# Nanobody substitutions against an LLM class flavin-dependent oxidoreductase

The target is an LLM class flavin-dependent oxidoreductase from Nocardiopsaceae bacterium YIM 96095.

Target sequence, possibly a single domain: MFRMASPDETLRRVDGVRERAGSRVDALEFNVLLQAVLVTDDAEAKAAELATVFAHTGLDTARRVLDSPYVLVGTAEENARKLLANRERYGFGYVTTHGPGRDALAEVIPHARRLAEES

Starting nanobody, numbered sequentially along the chain: QVQLVESGGGLVQPGGSLRLSCVASGFTFSGSVINWFRQAPGKEREFVAGVNWDNGITYYADSVKGRFTVSRDDAKNTVYLQMNSLKPEDTGVYYCKRSIIFSNESLWGQGTQVTVSS

Everything said here about structure and binding comes from computed predictions, not measurements.

## I57F

As a result of I57F, predicted affinity is neither gained nor lost. Binder Ile57, in CDR2, rests against Thr52 on a target helix. Phenylalanine keeps that contact and also reaches target Ala55, but the extra nonpolar contact brings no clear benefit, so Ile57 stays.

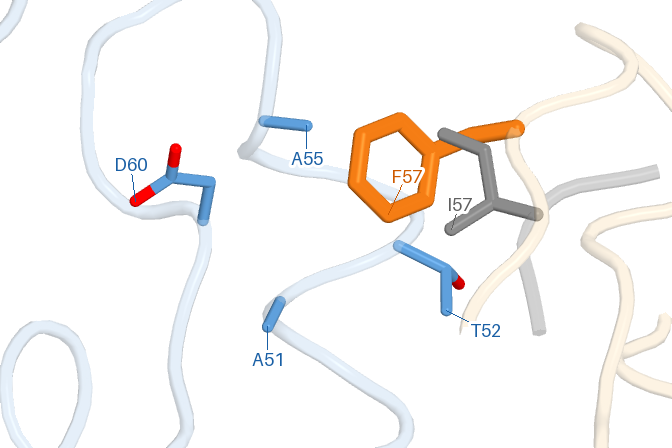
I57F beside target Ala51, Thr52, Ala55 and Asp60, with the old side chain gray, the new one orange and target residues blue. In every panel, a dashed line is a polar contact in that particular model; the description keeps to bonds found in a majority of the models.

## N52D and I101A

Honestly, the N52D/I101A variant looks like a large step backward in the model. Binder Asn52 (CDR2) normally hydrogen-bonds to and lies against target Thr52, while binder Ile101 (CDR3) touches target Val53. The variant cannot be placed reliably on the target and is dropped. Aspartate trades a hydrogen-bond donor for a negative charge and alanine removes nonpolar bulk, so either could be responsible.

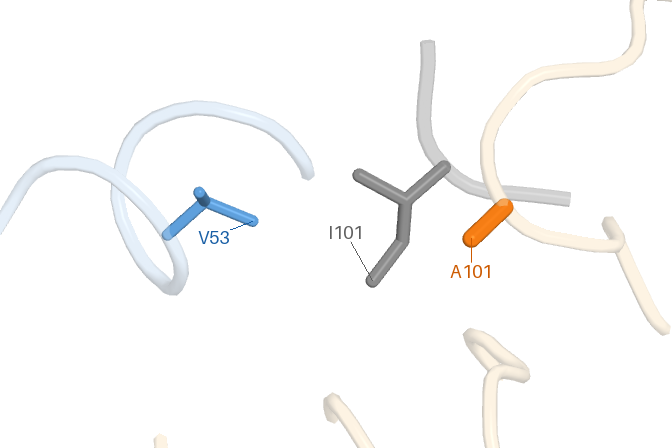
I101A near target Val53, with the variant overlaid on the earlier pose.

## Y59W and F102I

Relative to the best design so far, Y59W with F102I greatly weakens the predicted association. Binder Tyr59 (CDR2) covers target Ala48, Glu49 and Thr52. Binder Phe102 (CDR3) sits in a hydrophobic patch formed by target Ala36, Leu50, Val53 and Phe54. No dependable binding geometry emerges for the variant. Tryptophan may be too large, or isoleucine may fill the patch poorly, and neither is kept.

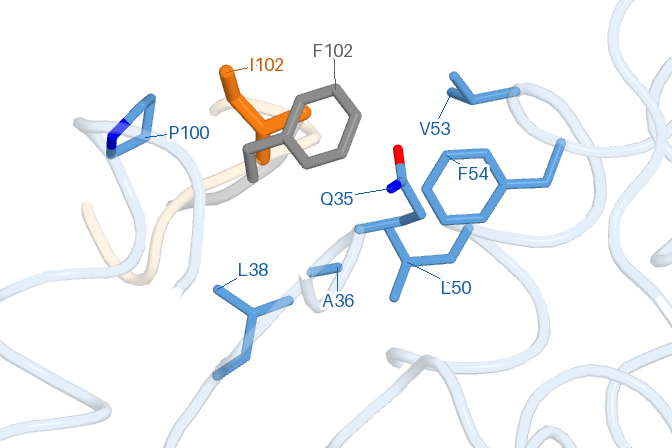
F102I among target residues including Ala36, Leu50, Val53 and Phe54.

## I57S

It seems that I57S is inconsequential for predicted binding. Serine still touches target Thr52 despite being small and polar. Since isoleucine, phenylalanine and serine perform alike, binder position 57 appears to ask little of its side chain. Ile57 remains.

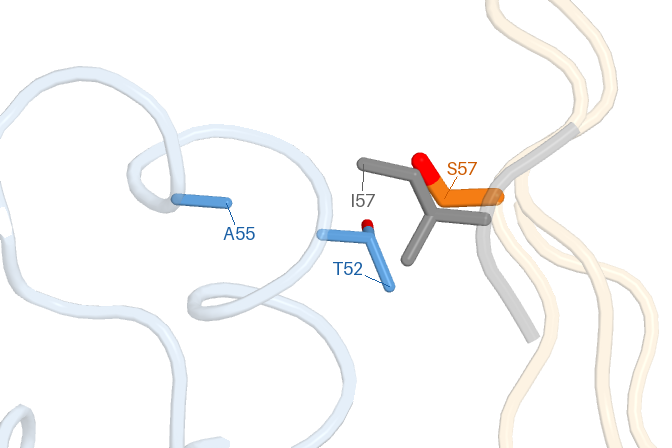
I57S beside target Thr52 and Ala55.

## Y59F

As a result of Y59F, the binder gains predicted affinity, and this variant becomes the best design so far. Binder Phe59 covers target Ala48, Glu49 and Thr52 just as tyrosine does, so the contacts alone do not explain the gain. The tyrosine hydroxyl has no modelled hydrogen bond to the target, and removing it may avoid the cost of partly burying a polar group.

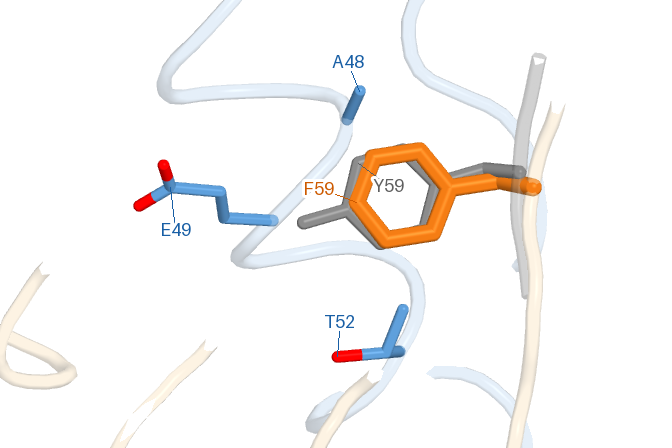
Y59F against target Ala48, Glu49 and Thr52.

## I101K and F102G

The I101K/F102G variant looks like a major setback for predicted binding. Lysine puts a charge where binder Ile101 meets target Val53, and glycine removes the ring that binder Phe102 sets against target Ala36, Leu50, Val53 and Phe54. The model finds no convincing complex. Losing this nonpolar surface is a plausible cause, though the two effects cannot be separated. Both substitutions are discarded.

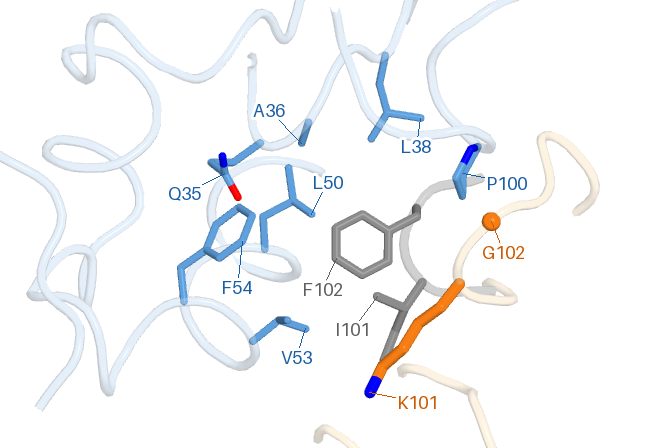
I101K and F102G overlaid on the earlier pose, near target Ala36, Leu50, Val53 and Phe54.

## I101P

Relative to the best design so far, I101P greatly strengthens the modelled association and is carried forward. Proline keeps the contact with target Val53, and the backbones of binder Pro101 and Ile100 both gain hydrogen bonds to target Lys46. A more compact side chain may let CDR3 settle against the helix, bringing its main chain within reach of the lysine.

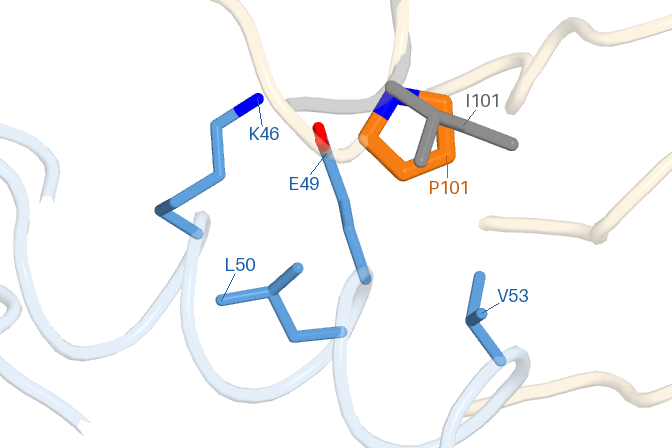
I101P beside target Lys46, Glu49, Leu50 and Val53.

## S103T

S103T, placed in the best design so far, seems to make no difference to computed binding. Binder Ser103 (CDR3) hydrogen-bonds to target Lys46 through its backbone, and threonine does the same. A main-chain bond need not depend on an added methyl group, which fits the result. Ser103 is retained.

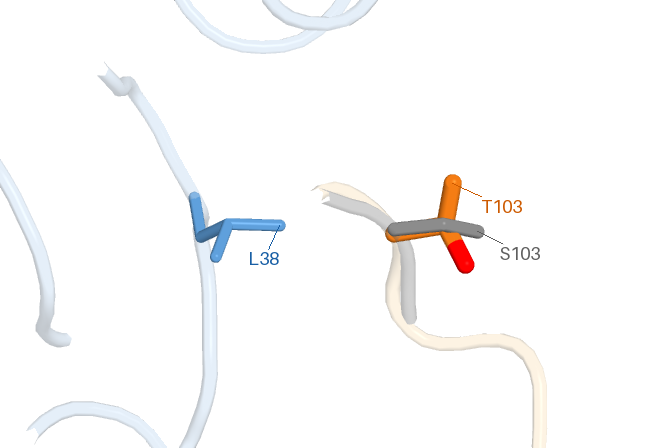
S103T near target Leu38.

## V33I and S99T

With V33I and S99T together, predicted affinity neither rises nor falls. Binder Val33 (CDR1) leans on target Glu49, and binder Ser99 (CDR3) hydrogen-bonds to it. Isoleucine preserves the first contact, while threonine preserves the second and adds some packing against the glutamate. This conservative pair seems to be tolerated, but it is not adopted.

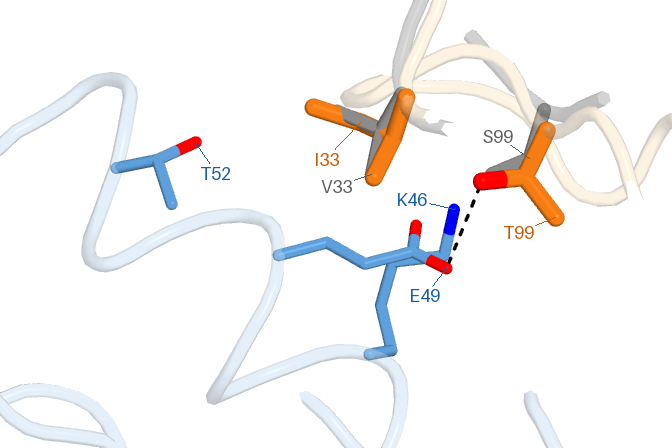
V33I and S99T near target Lys46, Glu49 and Thr52.

## I34V

The I34V variant looks like a wash in the model. Binder position 34, in CDR1, has no lasting contact with the target as either isoleucine or valine. This side chain usually points into the nanobody core, where a slight trim probably leaves the binding surface intact. Ile34 stays.

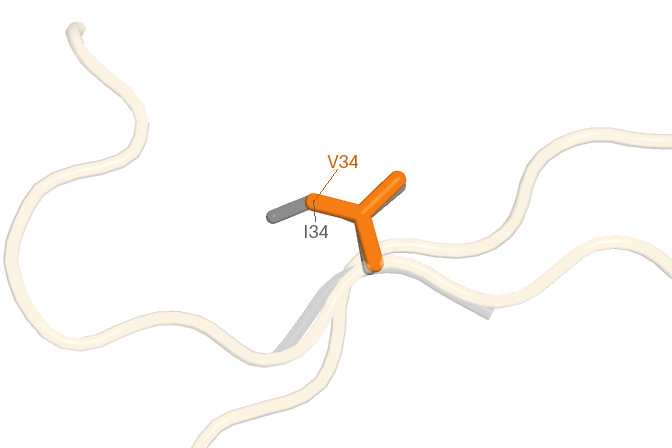
I34V, with no target residue close enough to draw.

## F29L

Relative to the best design so far, F29L does not alter the predicted association. Neither phenylalanine nor leucine at this binder CDR1 position engages the target consistently. Leucine may be hydrophobic enough to support the loop in the same way, but Phe29 is kept.

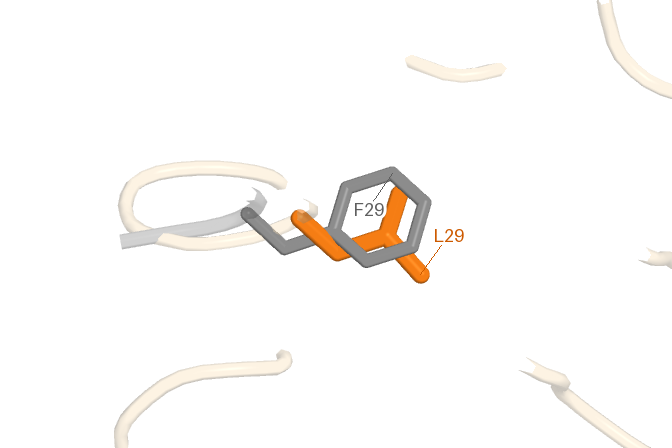
F29L, with no target residue in range.

## N55H and F59N

It seems that N55H with F59N is strongly unfavorable to predicted binding. Binder Asn55 (CDR2) hydrogen-bonds to the backbone of target Thr52, whereas histidine makes no stable contact. Binder Asn59 gives up the ring's contacts with target Ala48 and Glu49, instead touching Thr52 and Ala55 and bonding to the backbone of Asp60.

The rest of the interface shifts too. Binder Val33 and Asn35 move from target Glu49 to Thr52, binder Asn52 loses its hydrogen bond to Thr52, and binder Phe47 meets target Ala48. The nanobody appears to slip along the helix into a poorer position. Neither substitution can be singled out, and both are dropped.

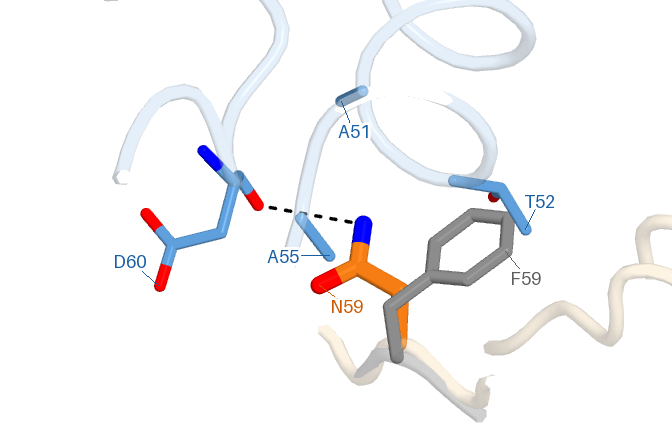
F59N near target Ala51, Thr52, Ala55 and Asp60, with the old binder overlaid on the new pose.

## P101A

As a result of P101A, expected affinity is essentially unchanged, and Pro101 stays. Binder Ala101 loses the contact with target Val53 but keeps the backbone hydrogen bond to target Lys46. The advantage over isoleucine therefore probably owes more to small size than to proline's rigid ring. This also casts suspicion on N52D in the earlier N52D/I101A variant, although that pair was tested in a different background.

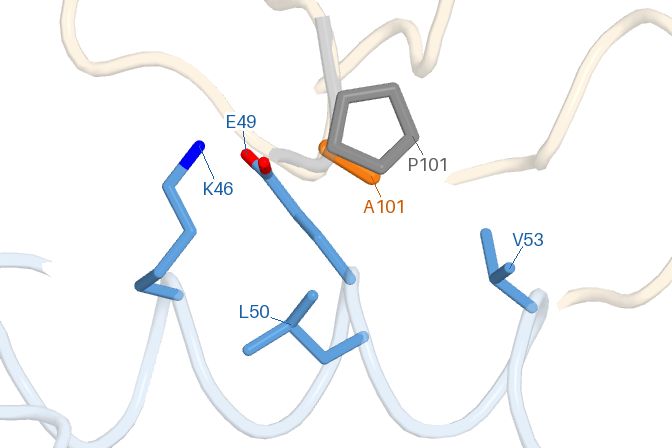
P101A beside target Lys46, Glu49, Leu50 and Val53.

## I100D and S103T

The I100D/S103T variant looks like an improvement in predicted binding, and both substitutions enter the best design so far. These two binder CDR3 positions keep their backbone hydrogen bonds to target Lys46, while the one from binder Pro101 disappears, so the contacts do not account for the gain.

S103T alone is neutral in the same background, which points to I100D or to the combination. Aspartate may benefit from the lysine's positive charge or suit solvent exposure better than isoleucine, but no salt bridge is seen.

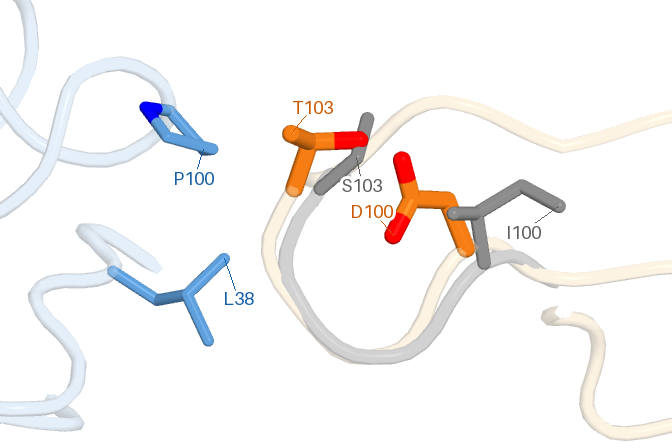
I100D and S103T, with target Leu38 and Pro100.

## I34V with Asp100 and Thr103 in place

Relative to the updated design, I34V leaves the modelled association as it is. Binder residue 34 still makes no persistent target contact with either side chain, and Ile34 is again retained.

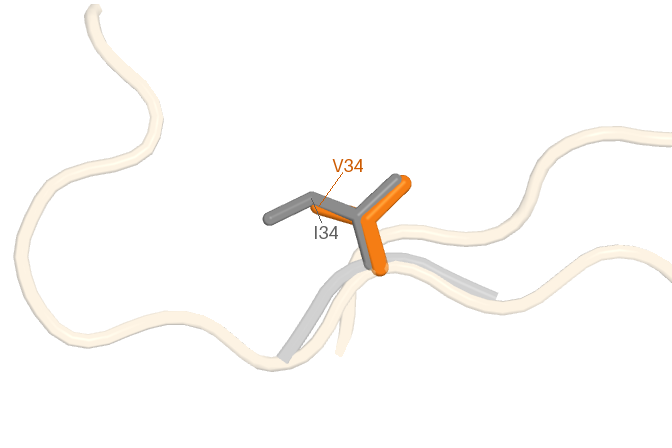
I34V, with no target residue near enough to show.

## S106T

It seems that S106T has no real bearing on predicted binding. Binder position 106 belongs to CDR3, but neither serine nor threonine holds a contact with the target. The extra methyl probably has nothing on the target to pack against, and Ser106 stays.

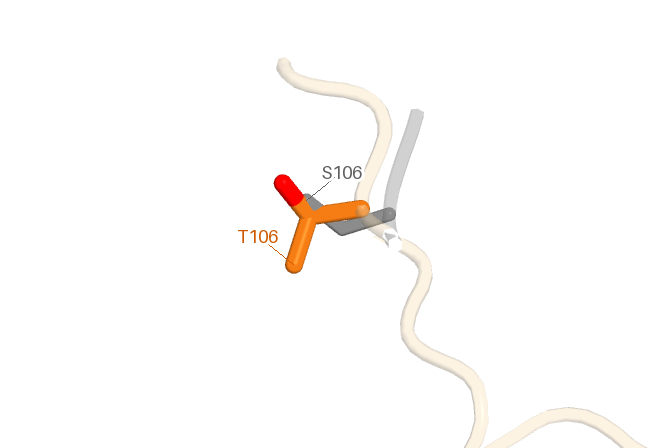
S106T, with no target residue close enough to appear.

## V33K and F102R

As a result of V33K and F102R, a great deal of predicted affinity is lost. Binder Val33 normally rests on target Glu49, and binder Phe102 occupies the target's hydrophobic patch. The variant has no trustworthy placement and is discarded. Lysine could in principle pair with the glutamate but may not fit, while arginine brings a charge to a nonpolar surface. Either may be the cause.

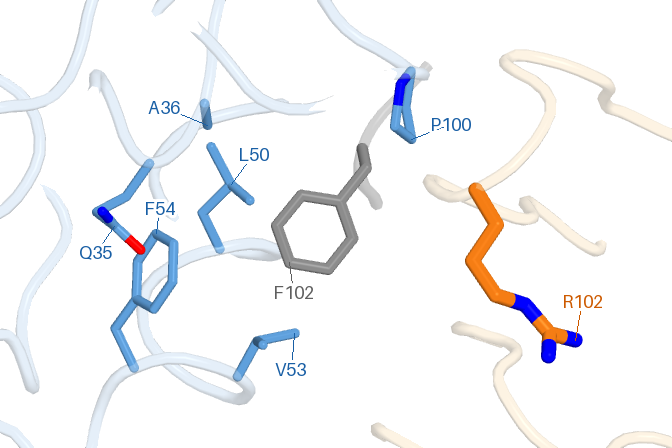
F102R overlaid on the earlier pose, among target residues including Ala36, Leu50, Val53 and Phe54.

## F29L with Asp100 and Thr103 in place

In the model, the F29L variant again looks no better or worse. Binder position 29 has no regular target contact before or after the substitution, consistent with a role outside the interface. Phe29 remains.

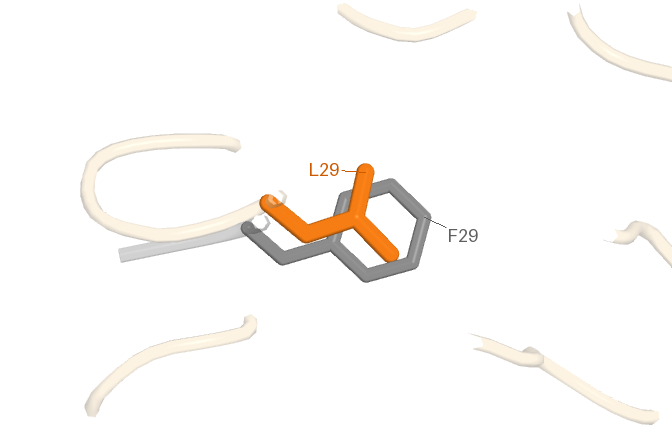
F29L, with no target residue nearby to draw.

## P101D

Relative to the best design so far, P101D sharply weakens the predicted association and is not kept. Binder Pro101 here lies against target Glu49 and Val53, and with aspartate no credible complex is found. Alanine's tolerance in the earlier background argues against loss of the ring as the main cause. More likely, a carboxylate is repelled by Glu49 and is costly to bury beside Val53.

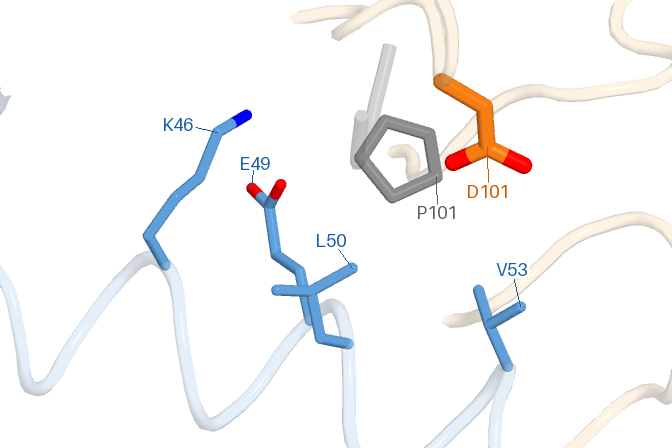
P101D overlaid on the earlier pose, beside target Lys46, Glu49, Leu50 and Val53.

## The resulting design

The best design overall carries Y59F, I100D, I101P and S103T. It is predicted to bind far better than the starting nanobody, and its interface is modelled with confidence.

Final sequence: QVQLVESGGGLVQPGGSLRLSCVASGFTFSGSVINWFRQAPGKEREFVAGVNWDNGITFYADSVKGRFTVSRDDAKNTVYLQMNSLKPEDTGVYYCKRSDPFTNESLWGQGTQVTVSS

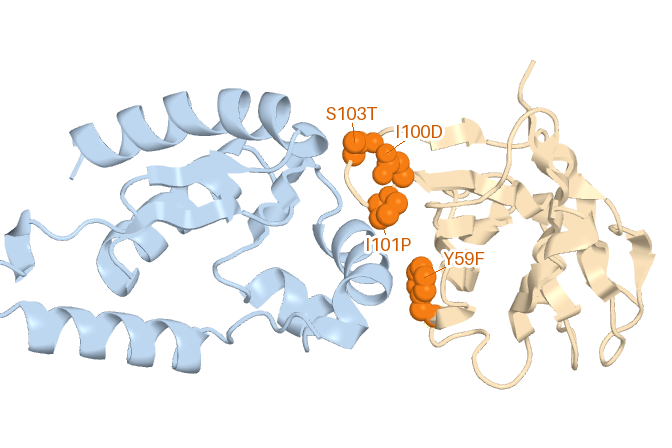
The final complex, with the target pale blue, the binder pale orange and the substituted side chains as orange spheres.

## What the predictions favor

The predictions favor a binder that covers the target helix from Lys46 to Phe54 and reaches the neighboring strand. Binder Phe102 supplies an aromatic ring to the patch of target Ala36, Leu50, Val53 and Phe54. Every variant replacing it fares far worse, although each also carries another substitution. At binder position 59, phenylalanine is preferred to tyrosine over target Ala48, Glu49 and Thr52.

Binder position 101 calls for a small, uncharged side chain, proline or alanine. The CDR3 backbone bonds to target Lys46 from positions 100 and 103, where aspartate and threonine together are favored.

Neutral polar side chains complete the modelled interface. Binder Asn35 and Ser99 bond to target Glu49, with binder Val33 packed against it. Binder Asn52 and Asn55 bond to target Thr52, and binder Asn104 bonds to the backbone of target Val39.

The substitutions tried at binder positions 29, 34, 57 and 106 offer little. The predictions argue against aspartate at 101 and, less directly, against losing the ring at 59 or 102, adding charge at 33, 52 or 102, or disturbing the hydrogen bonds from CDR2.